Engineer: The target is a Xanthomonas protein containing a colicin D immunity protein domain. Its site is largely helical, with adjoining loops, and the binder is a nanobody, numbered sequentially along its chain.

Target: MSFPDQITLDESMKLCLLYFERALRSSVMSPEEIYEEFGAHSGVAWELRQELLCGEALIDWDGMAAEQKIAVSRFISILKDMPLSAFSGEGLKDLLDPSWDIFRESANSFMIKDDMEGAG

Starting binder: QVQLVESGGGLVQPGGSLRLSCAASGFIFVIPRAGWYRQAPGKQRELVARFNFLGFFYYADSVKGRFTISGDNAKNTVYLQMNSLKPEDTAVYYCNALVVLSPSSLSLSKYWGQGTQVTVSS

Co-folded model of the target and the binder:
Amino acid sequence: MSFPDQITLDESMKLCLLYFERALRSSVMSPEEIYEEFGAHSGVAWELRQELLCGEALIDWDGMAAEQKIAVSRFISILKDMPLSAFSGEGLKDLLDPSWDIFRESANSFMIKDDMEGAG
Amino acid sequence: QVQLVESGGGLVQPGGSLRLSCAASGFIFVIPRAGWYRQAPGKQRELVARFNFLGFFYYADSVKGRFTISGDNAKNTVYLQMNSLKPEDTAVYYCNALVVLSPSSLSLSKYWGQGTQVTVSS
Repeated sequence: MSFPDQITLDESMKLCLLYFERALRSSVMSPEEIYEEFGAHSGVAWELRQELLCGEALIDWDGMAAEQKIAVSRFISILKDMPLSAFSGEGLKDLLDPSWDIFRESANSFMIKDDMEGAG
Repeated sequence: QVQLVESGGGLVQPGGSLRLSCAASGFIFVIPRAGWYRQAPGKQRELVARFNFLGFFYYADSVKGRFTISGDNAKNTVYLQMNSLKPEDTAVYYCNALVVLSPSSLSLSKYWGQGTQVTVSS
């Protein structure tokens, strides 16, 4: 499926931001909740990783504040350093890998500090 | 209000083909993720195929090589081409999508269709 062929660059970046924020909120849930949210399939960890990596495009986007770019760059770096054992195609078991705990701690700390859920 | 309406189900012999359609009614800006689930009697609903706007695709092992998911943005329609059908493919097939209704509101909403029956039997 091609998504809209007629969107502006700015609209495309806003869509990436929306998708990244949804993925980030999902990533701080329990492994079981993440698994069910993504349809309980063997590749959930890989799919979540792909959605989080959507944030890489935002680092160069003028519509994002510098502080947010730094935070996103950190998440991308952590994600790219995760071992293959976190993405082995074993569904829920992948999400139980300790490297996901490290990512979740960083994401959760950022979300509490920044009130990403629109509290302010 | 957006509605997802599936069509194209029916009765087919083993080895046959069907093409399911999922048409979204109402005003829609973009569909960043869409997929097909199926549920056989007495079984849990399972993800069959899904794609997203990042260019990634997923297929269940049981359908890989036989089923193809695709979409037509101009028609706000998602398709599932099902070839080499087997009796084990018998199920109600449901369309599921994440939808953005407006570029100005920028919120993701999840919708399910009502389902379409596929029966593969001699």

Analyst: The structures and binding effects here are all computed estimates that only experiments could confirm.

Engineer: The binder's Pro32, in CDR1, rests on target Leu15, and Leu108, in CDR3, on target Leu18, Tyr19 and Arg22. What happens with leucine in place of Pro32 and alanine in place of Leu108?

Analyst: The modelled interface improves, and this variant becomes the parent. Leu32 lies against target Tyr19, while Ala108 keeps only Leu18. Leucine may take over covering the tyrosine ring, but neither edit is tested alone.

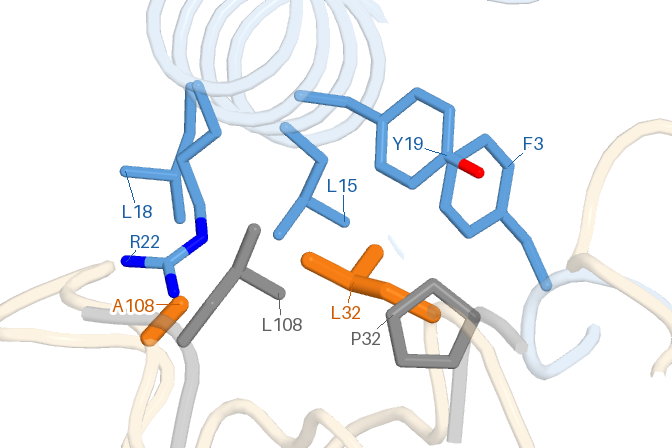
Leucine in place of Pro32 and alanine in place of Leu108, with old side chains gray, new ones orange, and target residues including Leu18 and Tyr19 blue. Only one of the repeated predictions is pictured each time, with dashes for its possible hydrogen bonds; a bond that most other predictions lack is treated as absent in the text.

Engineer: The parent's Arg33 forms a salt bridge with target Glu51, and its Phe53, in CDR2, touches target Phe3, Cys16 and Tyr19. What about tyrosine in place of Arg33 and tryptophan in place of Phe53?

Analyst: The calculation strongly disfavors them, so the parent stays. The binder shifts, with Tyr33 hydrogen bonding to target Glu51 and Trp53 moving toward target Pro4, Ile7 and Leu15. Lost charge pairing or added bulk could be responsible.

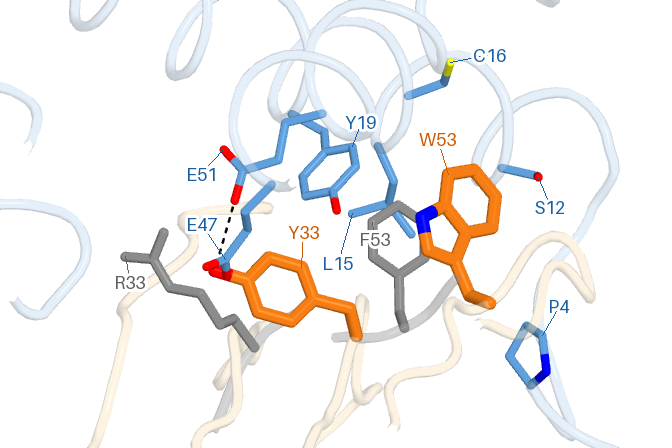
Tyrosine in place of Arg33 and tryptophan in place of Phe53, with target Leu15, Tyr19 and Glu51.

Engineer: Binder Leu32 touches target Tyr19, and binder Tyr58 meets target His41 and Glu47. How does tryptophan in place of Leu32 fare with leucine in place of Tyr58?

Analyst: That is expected to be a much weaker binder and is dropped. No reliable placement emerges, so there are no new contacts to explain why.

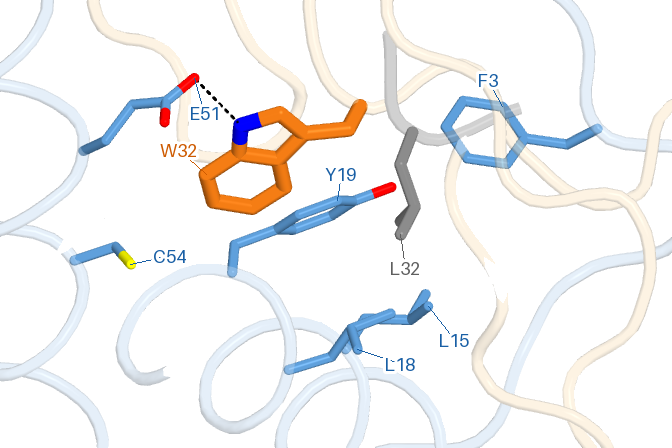
Tryptophan in place of Leu32, with target Leu15, Leu18 and Tyr19.

Engineer: And isoleucine in place of Phe29, which sits on target Ile7, with glycine in place of Ser107, which grazes target Leu18?

Analyst: The pair is expected to hurt badly and is not kept. The binding arrangement becomes uncertain. Losing the ring may cost packing, or glycine may loosen CDR3.

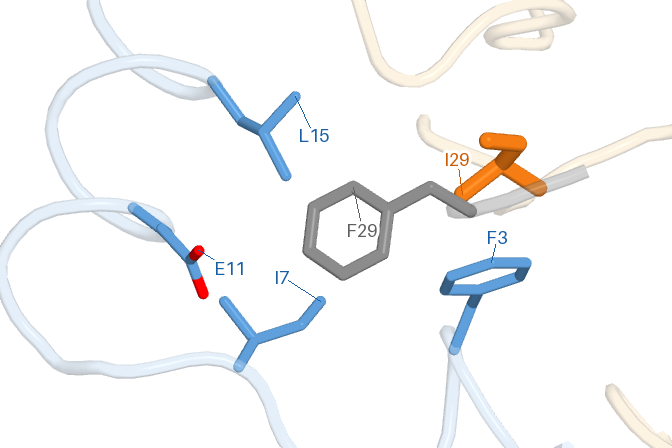
Isoleucine in place of Phe29, with target Ile7, Glu11 and Leu15.

Engineer: Consider valine in place of Phe29, against target Ile7, and lysine in place of Tyr58, against target His41 and Glu47.

Analyst: The modelled interface deteriorates sharply, and the parent stands. The complex cannot be placed with confidence. Both aromatic rings may matter, although neither is replaced on its own.

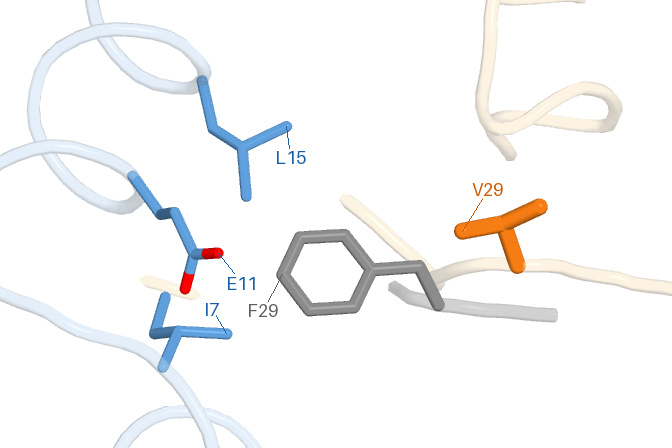
Valine in place of Phe29, with target Ile7, Glu11 and Leu15.

Engineer: Binder Phe53 contacts target Phe3, Cys16 and Tyr19, and binder Val100 contacts target Leu15. What of valine in place of Phe53 and lysine in place of Val100?

Analyst: This variant is heavily disfavored by the calculation and set aside. Without a trustworthy structure, one can only suspect that a smaller side chain, or a charge beside leucine, spoils nonpolar packing.

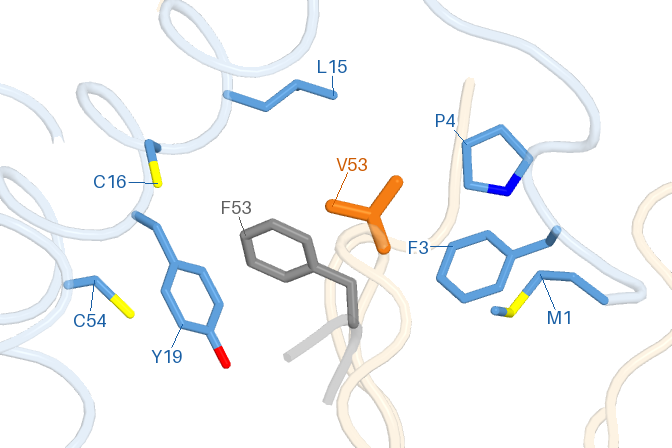
Valine in place of Phe53, with target Phe3, Cys16 and Tyr19.

Engineer: In CDR3, Leu98 lies against target Tyr19 and Arg22. What does aspartate in place of Leu98 do?

Analyst: It is expected to help, and it joins the parent. Asp98 forms a salt bridge with target Arg22, and the backbone of binder Leu32 gains a hydrogen bond to target Tyr19, while binder Asn52 loses its own. This edit stands alone, so it earns the credit, probably because a carboxylate complements the arginine's positive charge as leucine cannot.

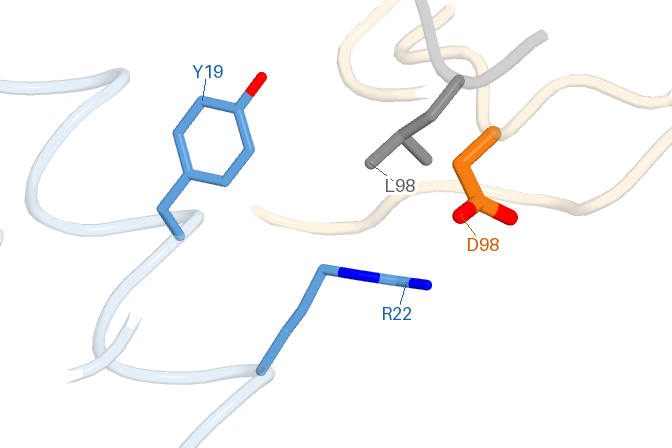
Aspartate in place of Leu98, with target Tyr19 and Arg22.

Engineer: Binder Leu32 now touches target Leu18 and Tyr19, and binder Leu106 touches target Leu17. What about tyrosine in place of Leu32 and glutamate in place of Leu106?

Analyst: A far weaker binder is expected, so neither is kept. Tyr32 still meets target Tyr19, but the binder moves, losing the backbone hydrogen bond there and the Asp98 salt bridge. Glu106 only brushes target Arg22. More polar groups may suit this leucine-rich surface poorly.

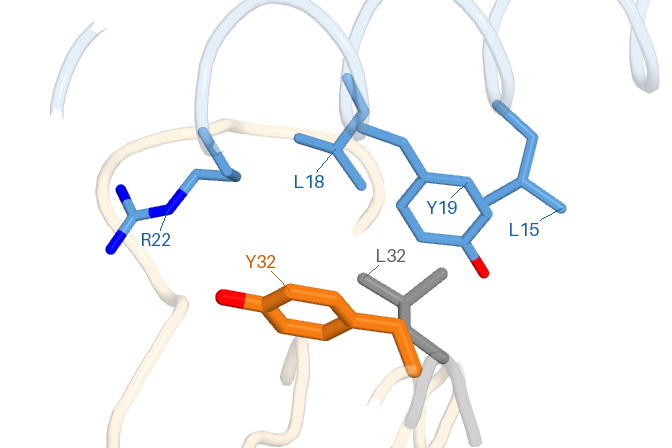
Tyrosine in place of Leu32, with target Leu18, Tyr19 and Arg22.

Engineer: Ser109, in CDR3, has no lasting contact with the target. And with aspartate in place of Ser109?

Analyst: The calculation is essentially indifferent, and the parent stays. Asp109 finds no steady partner either, which probably leaves its charge with little to contribute.

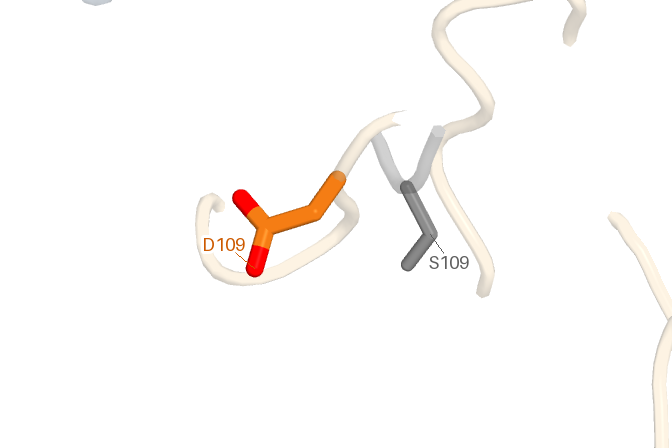
Aspartate in place of Ser109, with no target residue near enough to draw.

Engineer: Binder Arg50 forms a salt bridge with target Glu47 and a hydrogen bond to the backbone of target Phe38. Take serine in place of Arg50, plus phenylalanine in place of Leu32, which covers target Leu18 and Tyr19.

Analyst: Predicted binding is about the same, and the edits are not adopted. The binder repositions, with Phe32 on target Tyr19 and Cys54 and Ser50 just reaching target Trp46. Framework Tyr37 now hydrogen bonds to target Glu47, perhaps compensating for the lost salt bridge.

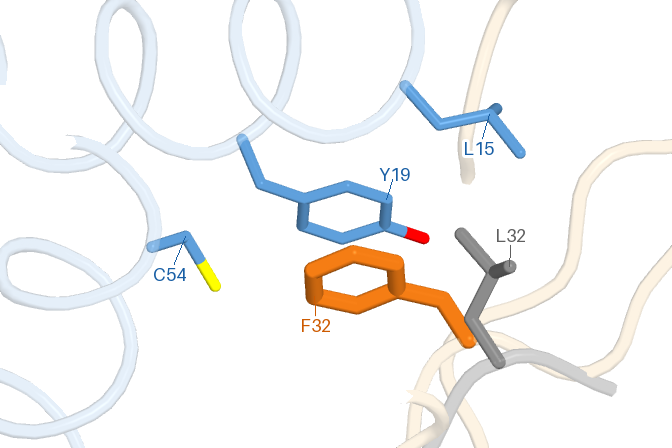
Phenylalanine in place of Leu32, with the old binder overlaid on the new pose, beside target Leu15, Tyr19 and Cys54.

Engineer: Binder Arg33 pairs with target Glu51, touches Phe38 and sits near the like-charged Arg22. Binder Pro103 has no steady partner. What about lysine in place of Arg33 and isoleucine in place of Pro103?

Analyst: The calculation favors this variant, which becomes the parent. Lys33 bridges to both target Glu47 and Glu51, though it remains near Arg22, and Ile103 settles against target Lys14 and Leu15. Either broader charge pairing or added nonpolar contact could explain the gain.

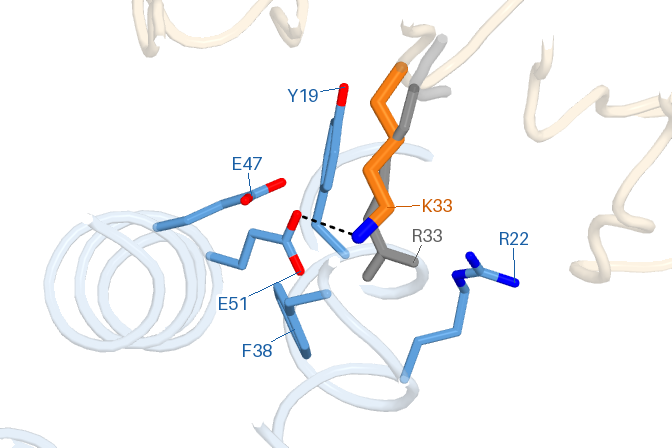
Lysine in place of Arg33, with target Arg22, Glu47 and Glu51.

Engineer: Binder Leu32 now contacts target Leu18, Tyr19 and Arg22, and binder Arg50 still pairs with target Glu47. How do lysine in place of Leu32 and tyrosine in place of Arg50 fare?

Analyst: The modelled interface deteriorates greatly, and both are discarded. In a shifted arrangement, Lys32 merely skims target Ser12, Leu15 and Tyr19, while Tyr50 leans on target Trp46. A charge among nonpolar neighbors is a plausible cause, though the ring at 50 may contribute.

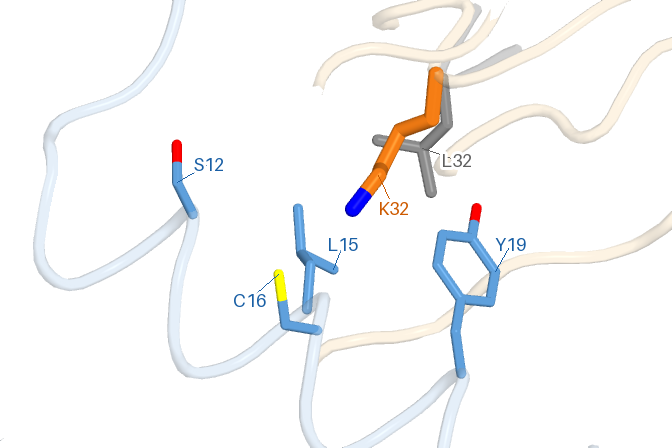
Lysine in place of Leu32, with the old binder overlaid on the new pose, beside target Ser12, Leu15 and Tyr19.

Engineer: Binder Lys33 pairs with target Glu47 and Glu51, and the backbone of binder Phe53 hydrogen bonds to target Tyr19. What of arginine in place of Lys33 and isoleucine in place of Phe53?

Analyst: Little change is expected, so the parent remains. Arg33 keeps target Glu51 and trades Glu47 for Phe38. Ile53 retains the backbone bond and touches target Met1, Phe3 and Tyr19, suggesting that a ring is not essential here.

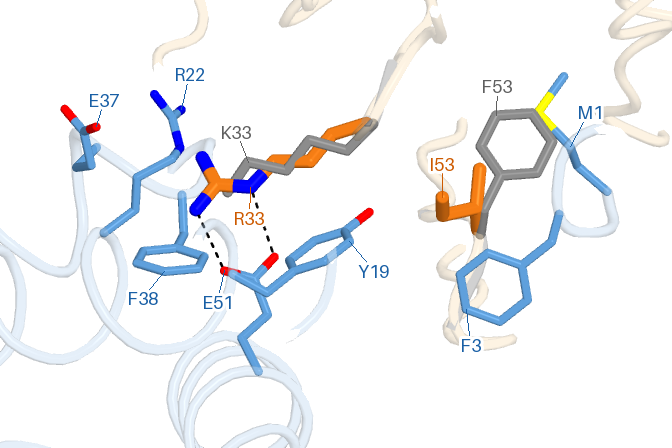
Arginine in place of Lys33 and isoleucine in place of Phe53, with target Phe3, Tyr19, Phe38 and Glu51.

Engineer: Ser104, in CDR3, makes no persistent target contact. What does aspartate in place of Ser104 do?

Analyst: It is expected neither to help nor to hurt, and is left out. Asp104 does form a salt bridge with target Lys14, but the cost of drawing both charges out of water may cancel the attraction.

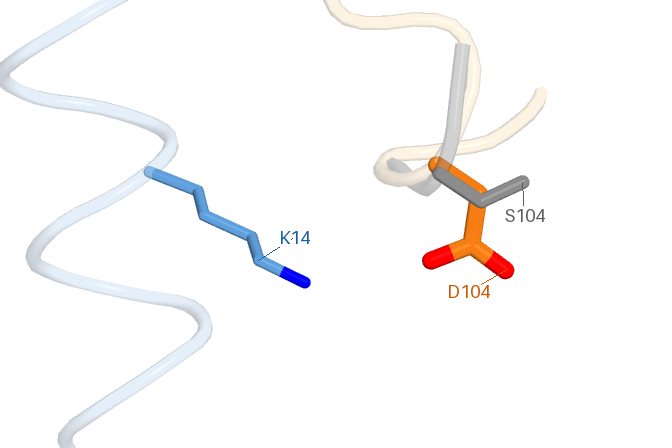
Aspartate in place of Ser104, with target Lys14.

Engineer: Suppose aspartate in place of Ser104 comes with isoleucine in place of Val30, which touches target Leu15.

Analyst: The calculation puts it about level with the parent, which stays. The bridge to target Lys14 recurs and Ile30 adds target Pro4, but binder Asn52 and Phe53 lose interactions with target Tyr19. Gains and losses may balance.

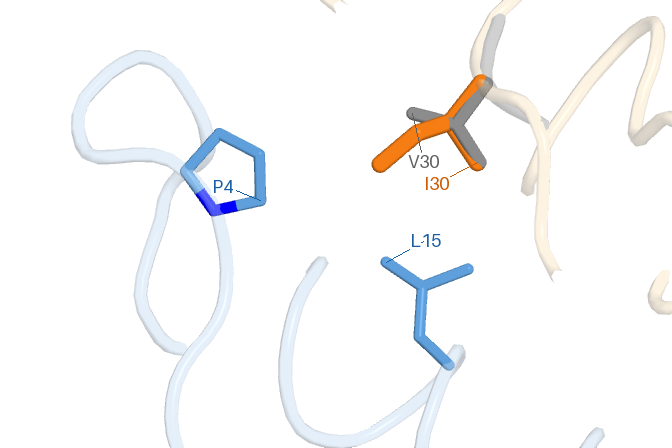
Isoleucine in place of Val30, with target Pro4 and Leu15.

Engineer: What about phenylalanine in place of Leu32, against target Leu18, Tyr19 and Arg22, with lysine in place of Arg50, the partner of target Glu47?

Analyst: Modelled binding hardly changes, and neither is carried forward. Phe32 keeps target Tyr19 and Arg22, while Lys50 preserves the salt bridge and hydrogen bonds to the backbone of target Phe38. Both edits conserve the side chain's character, which probably explains the tolerance.

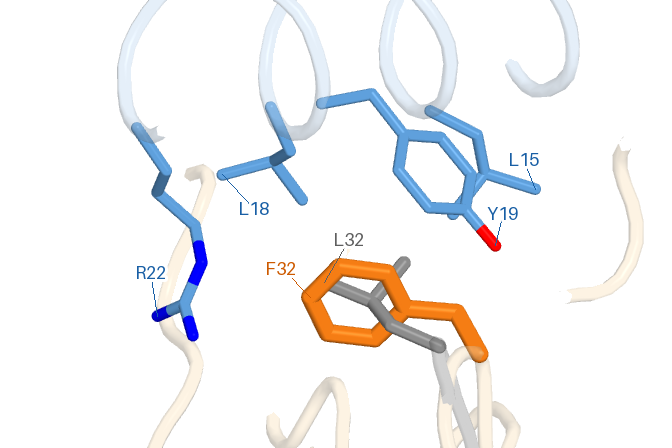
Phenylalanine in place of Leu32, with target Leu18, Tyr19 and Arg22.

Engineer: And phenylalanine in place of Leu32, on that same patch, with arginine in place of Lys33, which bridges target Glu47 and Glu51?

Analyst: The variant is expected to bind about as well, so the parent is retained. Phe32 covers target Leu18 and Tyr19, and Arg33 meets target Phe38 and Glu51. Binder Asp98 loses its salt bridge, possibly offset by new contacts such as a hydrogen bond from binder Asn52 to target Glu51.

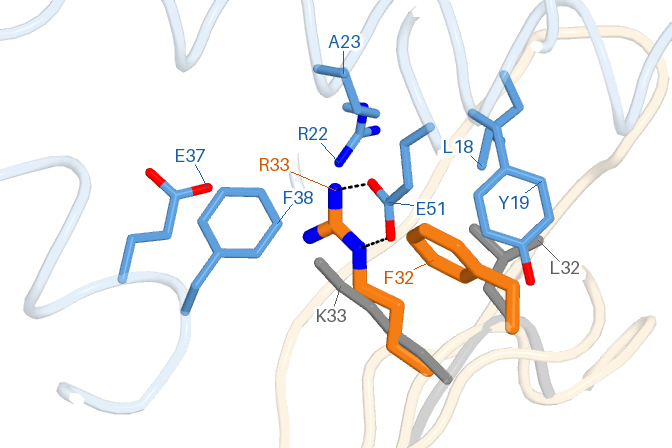
Phenylalanine in place of Leu32 and arginine in place of Lys33, with target Tyr19, Arg22, Phe38 and Glu51.

Engineer: Which design comes out best overall?

Analyst: The one with leucine in place of Pro32, lysine in place of Arg33, aspartate in place of Leu98, isoleucine in place of Pro103 and alanine in place of Leu108. It is expected to be a much stronger binder than the starting design, and its interface is predicted with confidence.

Its sequence: QVQLVESGGGLVQPGGSLRLSCAASGFIFVILKAGWYRQAPGKQRELVARFNFLGFFYYADSVKGRFTISGDNAKNTVYLQMNSLKPEDTAVYYCNADVVLSISSLSASKYWGQGTQVTVSS

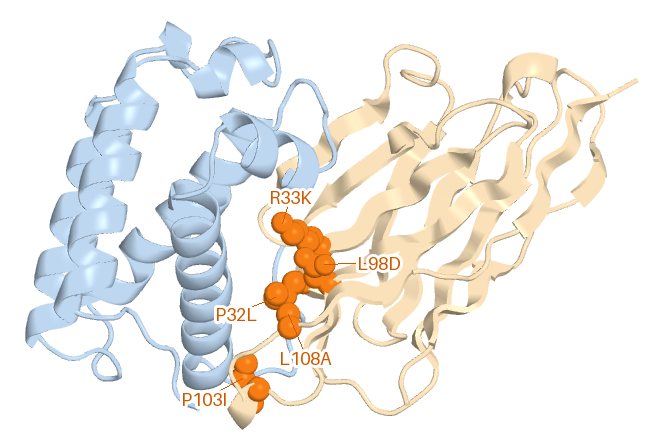
The whole final complex, with the target pale blue, the binder pale orange, and side chains that differ from the start as orange spheres.

Engineer: So what does this target want from a binder?

Analyst: The predictions favor nonpolar cover for target Leu15, Leu18 and Tyr19, with complementary charges alongside. On the binder, that means leucine or phenylalanine at 32, phenylalanine or isoleucine at 53, Ile103, and keeping the rings of Phe29 and Tyr58, the latter against target His41. They also favor aspartate at 98 facing target Arg22, the only gain traced to a single edit, and lysine or arginine at 33 facing target Glu51. Either positive residue at 50 pairs with target Glu47, though serine is tolerated in a shifted arrangement.

Extra acids at binder positions 104 and 109 bring no predicted benefit. The calculation disfavors variants with lysine, tyrosine or tryptophan at 32, valine or tryptophan at 53, tyrosine at 33 or 50, lysine at 100 or glutamate at 106. Each of those comes with a second edit, so they are cautions rather than firm rules.